Q: How does a small helical protein grip a surface where greasy side chains lie among charges and exposed backbone? The target is a sensory transduction regulator from Beutenbergiaceae, and the binder has 81 residues.

Target: MTATAGRVGVVTPEMLRVLVSERGEFVRDLPTGVAGRWEANAYQVVIEGTDLVVRTRWSRLLPLRAGRGAAQLVNDWNRDRLLPTLYTEASDDSLTIVASSATSIAVGLSPDQVAEVVDVALTVTAHALRSLAASVPAGS

Starting binder: SDEAELSAKLNAALDRALRFGRRLLRQIRRHADKREDRDYAEFLLRYFRRQYAQLEEVPPDDDAEAQRKAQEIAEILDELR

Modelled complex:
């Protein structure tokens, strides 16, 4: 039970931009939020409807033929883990895995709650990507 | 109307909180004997408590569905203590 800094209120894209800019990462404004980079992984913190969404695209590219294996890993993760949700994304001749978390902001959040949501989302995503890397060793 | 839209948004937020809390209970119970899993669960428990603390406020008296959901969230939080 911790006092929040500031009151619960409407979450805005500008709050997200300020928060991510304060982290000192490579940052770019988006209409509904902000994009940044964590190591080589590109992430976005955006408002979609009544959700605050943190979405991270894994930097590692897999050949399209790895699709069944990637789908199995994603399904196993999503069955057993609360955050993030994983899914595959195909592009051209490759595919990658995207980590996504969505938090309802329908009743609002305080600035400290927003900061914690983003921090937790990026932290659990780092955990998920390390787990994926261990499950799909760097082949060569 | 505005009233119906606000009620739907509250109930959706409560549904998400319940799904998260129920899964967190299962994860803690299933993995209580593994240190790494316990640390992860404790991290998510702090997240859950902070995110949904304001949902401890009593929902409107005329929304029995929301009141049932809020009560279950309170019970989950108590059990995870």

A: It has to cover nonpolar groups without stranding polar ones that lose their water. Here the binder's first two helices face the target's Arg81–Leu83 loop, nearby strands and a helix spanning Gln113 to His127. All structures and binding effects that follow are predictions, not experimental findings.

Q: Does the F20Y variant lose affinity for the target?

A: Yes, a loss is predicted. Phe20, on the binder's first helix, rests against target Leu82 and Leu83. Tyrosine yields no reliable pose, perhaps because its hydroxyl is poorly accommodated beside these leucines.

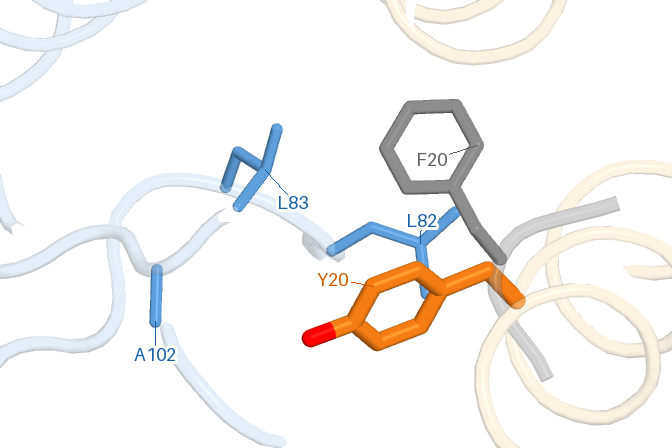
F20Y near target Leu82, Leu83 and Ala102, with the old side chain gray, the new one orange and target residues blue. These views use one predicted model apiece and draw its polar contacts as dashes; the text goes by what most predictions agree on, which may be fewer bonds.

Q: Should I expect F20H to boost binding?

A: No, expect a decline. The placement is again uncertain. Histidine is smaller and more polar than phenylalanine, so it probably covers the leucines less well.

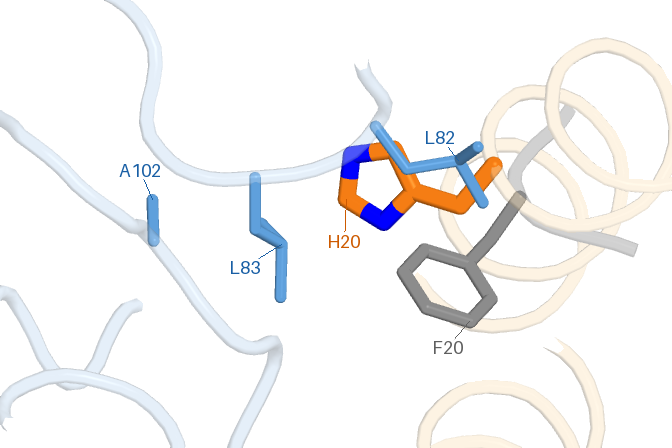
F20H laid onto the parent's pose, near target Leu82, Leu83 and Ala102.

Q: Is R16E/Y40F an improvement or a regression over the parent?

A: A predicted regression, without a dependable pose. Binder Arg16 forms a salt bridge with target Asp51, which glutamate would repel. Tyr40, on the second helix, touches target Arg81, Val124 and His127 and hydrogen-bonds to the Leu83 backbone, presumably through the hydroxyl that phenylalanine lacks. Either mutation could be responsible.

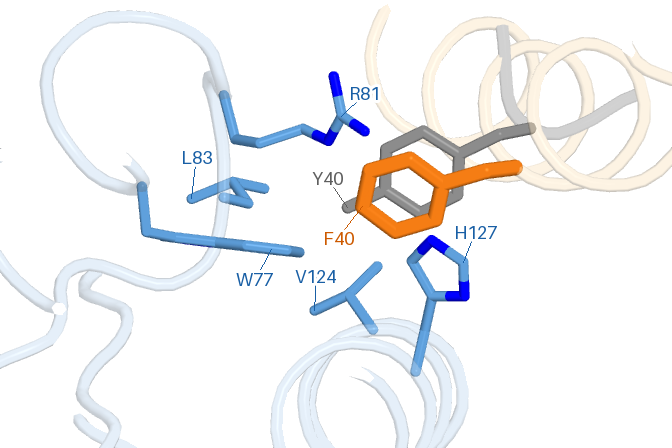
Y40F among target Trp77, Arg81, Leu83, Val124 and His127.

Q: Does R23W lose affinity?

A: Yes, modelled affinity falls. Binder Arg23 lies against target Leu82, and tryptophan leaves the complex ill-defined. A rigid double ring may fit this loop less readily than a flexible, charged chain.

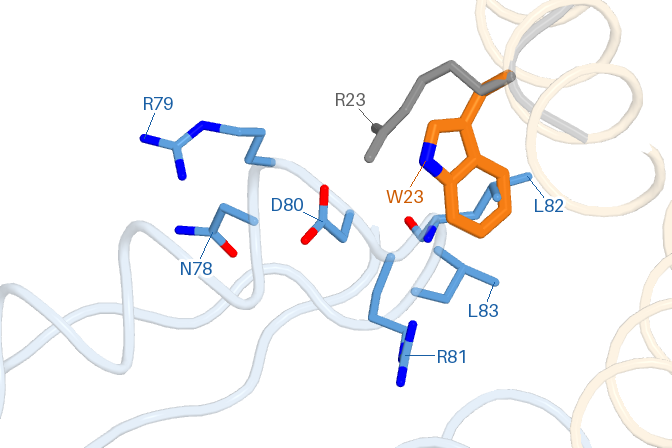
R23W laid onto the parent's pose, beside target Asn78 through Leu83.

Q: Should I expect L6F/Q54V to boost binding?

A: Yes, a boost is likely, and this design becomes the parent. Binder Leu6 has no steady contact, whereas Phe6 reaches target Val107, as Leu10 now does too. Gln54's hydrogen bonds to target Gln113 and the Gly108 backbone give way to Val54 packing against Val8 and Gln113. Added nonpolar contact may explain the gain, but neither mutation can take sole credit.

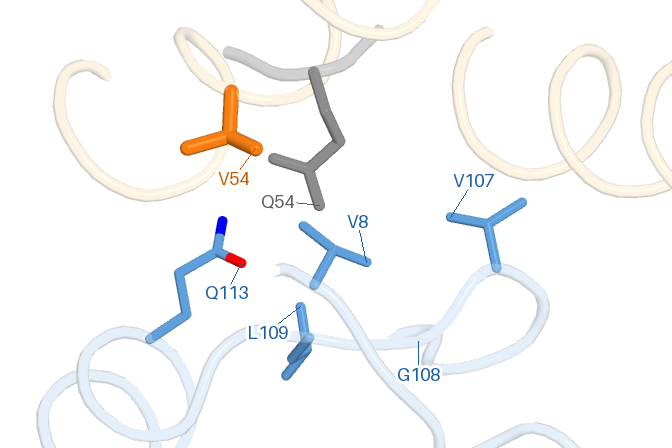
Q54V near target Val8, Val107, Gly108, Leu109 and Gln113.

Q: For binding, is V54G a step forward or back?

A: A step back in the predictions, with no trustworthy pose. Glycine removes the side chain touching target Val8 and Gln113, and may also loosen the binder's second helix.

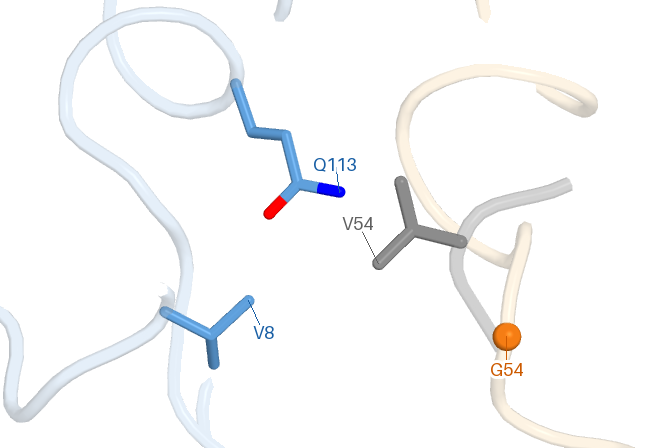
V54G beside target Val8 and Gln113.

Q: Does L10F/Y47V lose affinity?

A: Yes, the predicted loss is large, and the binder finds no convincing position. Its Leu10 touches target Val107, while Tyr47 hydrogen-bonds to Thr103 and covers Val117 and Val120. Valine cannot make that bond or reach as far, and phenylalanine might crowd its neighbors; their effects cannot be separated.

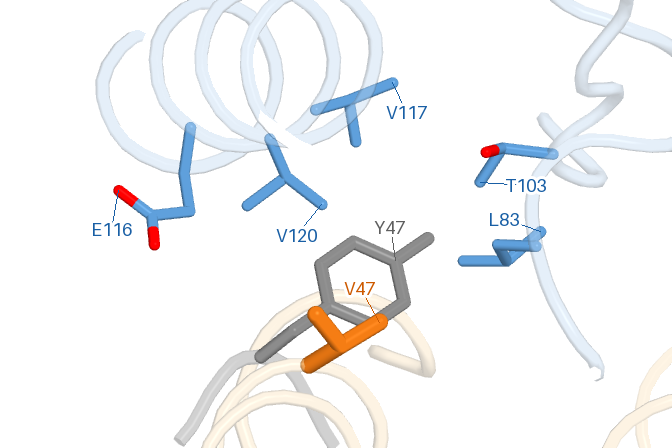
Y47V facing target Leu83, Thr103, Glu116, Val117 and Val120.

Q: Should I expect H31Y to strengthen binding?

A: Yes, expect a gain, and Tyr31 carries forward. His31, on the first helix, has no lasting contact. The longer tyrosine hydrogen-bonds to the target's Asp80 backbone and leans on Arg81. This seems to settle neighboring binder residues: Arg23 bonds to the Arg81 backbone, Gln27 meets Leu82, and Arg30 forms a salt bridge with Asp80.

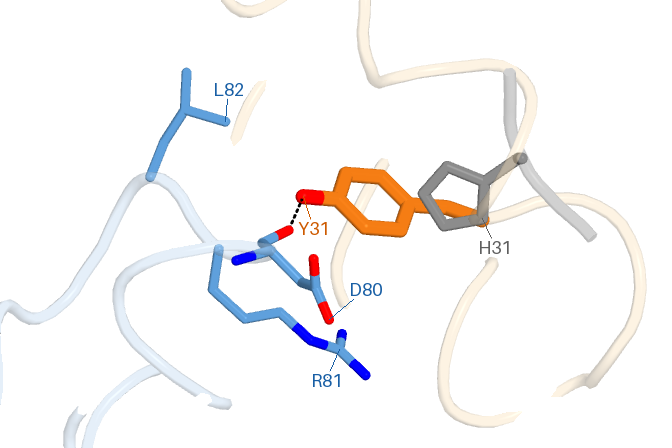
H31Y beside target Asp80, Arg81 and Leu82.

Q: Is Q51E an improvement or a regression?

A: A computed regression. Binder Gln51 touches target Val117; glutamate touches Thr103 instead, and binder Arg16 loses a hydrogen bond to the Ala102 backbone. A negative charge may be costly in this partly nonpolar spot near target Glu116.

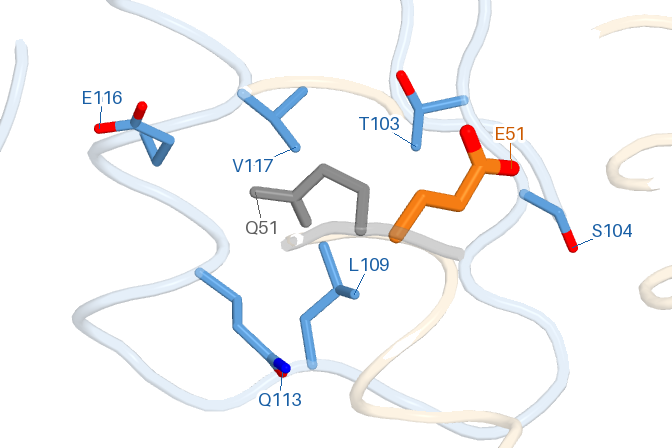
Q51E near target Thr103, Ser104, Gln113, Glu116 and Val117.

Q: Does F20G lose affinity?

A: Yes, predicted affinity drops sharply, and no clear pose emerges. Glycine offers target Leu82 and Leu83 no side chain and may destabilize the helix. Together with tyrosine and histidine, it suggests that this position needs a large, wholly nonpolar group.

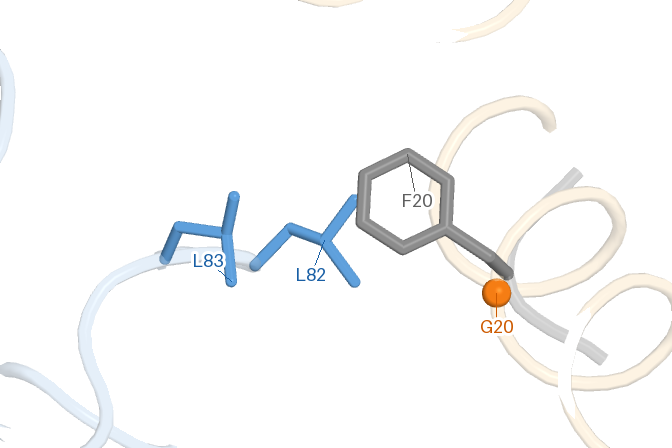
F20G opposite target Leu82 and Leu83.

Q: Should I expect R50E to boost binding?

A: No, expect essentially no change, so the parent stays. Binder Arg50's salt bridge with target Glu116 disappears, but glutamate still lies against that residue and keeps the backbone hydrogen bond to Gln113. Binder Arg23 and Gln27 also lose their contacts with Arg81 and Leu82. The salt bridge apparently adds little net benefit.

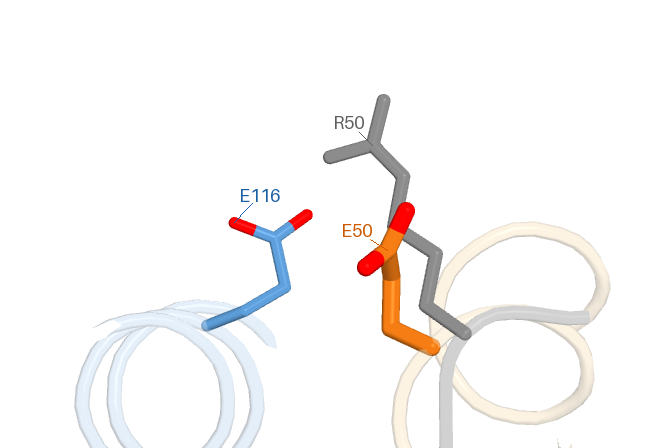
R50E beside target Glu116.

Q: Is L24R better or worse than the parent?

A: Far worse in predicted binding, with the placement unresolved. Binder Leu24 sits against target Leu82, and arginine probably forces a charge into a sheltered, greasy contact.

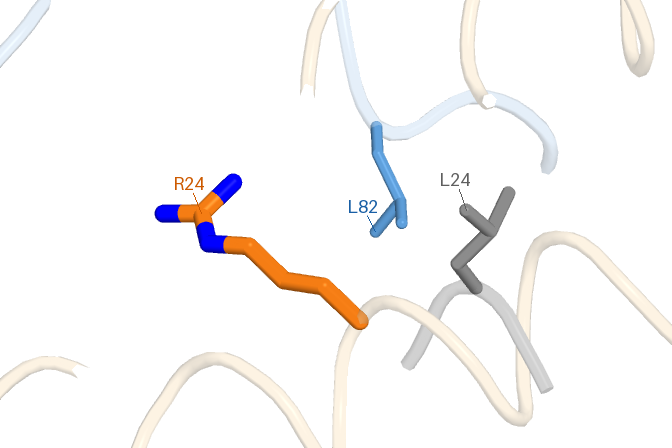
L24R beside target Leu82.

Q: Does R50L lose affinity?

A: No, it gains a great deal of predicted affinity and becomes the parent. The binder gives up Arg50's salt bridge to target Glu116 and backbone bond to Gln113, while leucine nestles against both residues and Val117. Since either charge performs alike, nonpolar packing seems to be what this position rewards.

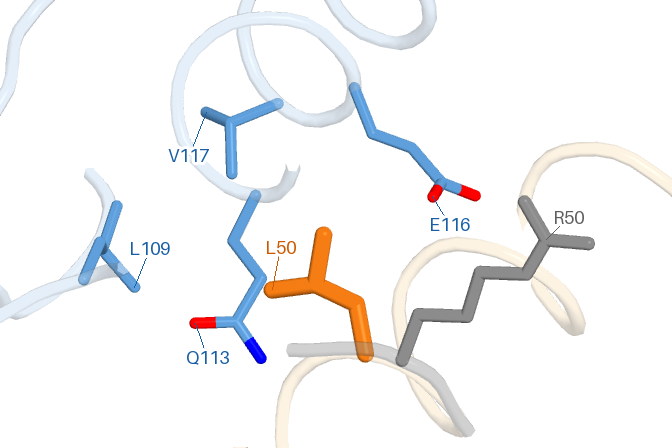
R50L among target Leu109, Gln113, Glu116 and Val117.

Q: Should I expect Y31I/L44Y to boost binding?

A: No, expect a steep decline. Binder Ile31 loses tyrosine's hold on target Asp80 and Arg81. Tyr44 keeps leucine's contacts with Leu82 and Leu83, adding Arg81 and a bond to the Leu82 backbone. Elsewhere, binder Leu24 gains contact with Leu82, and Gln27 and Tyr47 gain backbone bonds, but Arg30 loses its Asp80 salt bridge and Tyr40 its bonds to the Leu82 and Leu83 backbone. Tyr44 may displace Tyr40, though losing Tyr31 could matter as much.

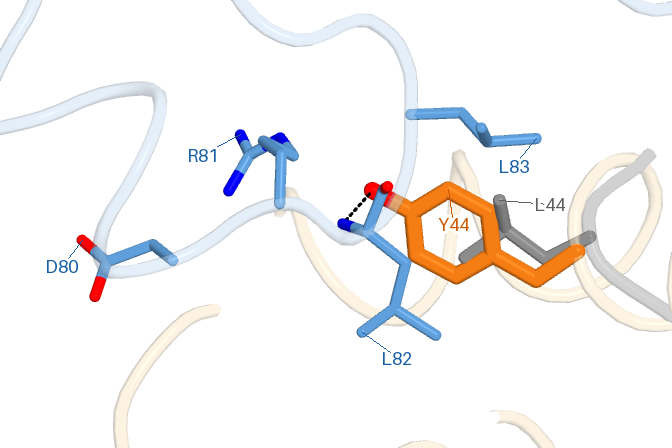
L44Y beside target Asp80, Arg81, Leu82 and Leu83.

Q: Is D39E/A70I an improvement or a regression?

A: A predicted improvement, and both mutations are kept. Neither position, on the binder's second and third helices respectively, steadily touches the target before or after. Binder Tyr40 gains contact with target Trp77, but the contacts do not explain how; the effect may be indirect.

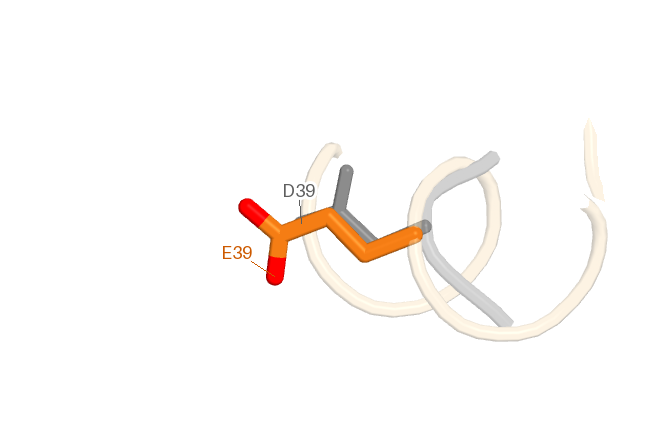
D39E, with no target residue close enough to be drawn.

Q: Does F43A lose affinity?

A: No, predicted affinity is about the same, and the parent stays. Binder Phe43 lies on target Val120 and Thr123, while alanine only grazes them and Val124. The ring appears dispensable despite its contacts.

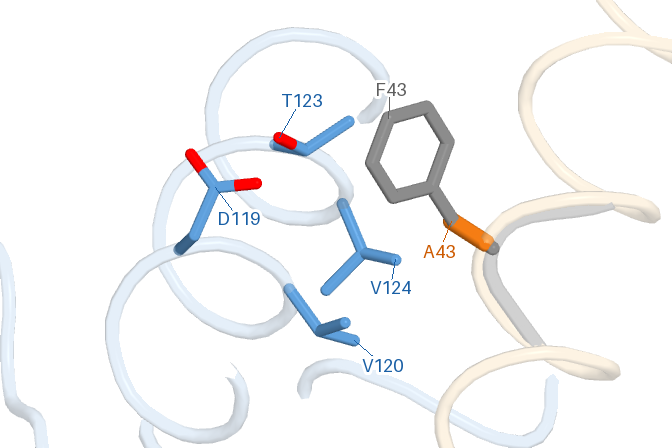
F43A facing target Asp119, Val120, Thr123 and Val124.

Q: Which design is best overall?

A: The one carrying L6F/H31Y/D39E/R50L/Q54V/A70I. It has a confidently modelled interface and is predicted to bind far better than the starting design.

Final binder: SDEAEFSAKLNAALDRALRFGRRLLRQIRRYADKREDREYAEFLLRYFRLQYAVLEEVPPDDDAEAQRKIQEIAEILDELR

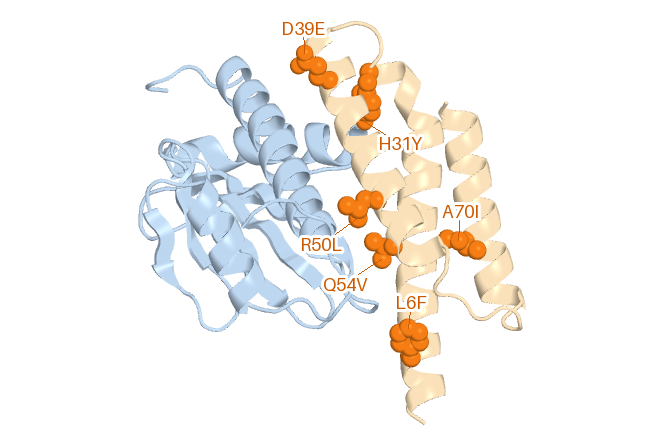
The final complex, with the target pale blue, the binder pale orange and side chains that differ from the start as orange spheres.

Q: What does this target want from a binder?

A: The predictions favor nonpolar side chains in two places: binder Phe20 and Leu24 at the target's Leu82–Leu83 loop, and Leu50 against Gln113, Glu116 and Val117. Phe6 and Val54, favored as a pair, extend that cover to target Val107 and Leu109 in the final model.

They also favor side chains that can both pack and hydrogen-bond, most clearly binder Tyr31 at target Asp80 and Arg81. Tyr40 at the loop backbone, Tyr47 at Thr103 and Arg16 at Asp51 look worth keeping, though each is replaced only alongside another mutation. So does Arg23, which bonds to the loop's backbone. Position 43 needs no ring.

They disfavor polar rings at binder position 20, glycine at 20 or 54, tryptophan at 23, arginine at 24 and glutamate at 51. As position 50 shows, even a salt bridge can be worth trading for a nonpolar side chain that fits.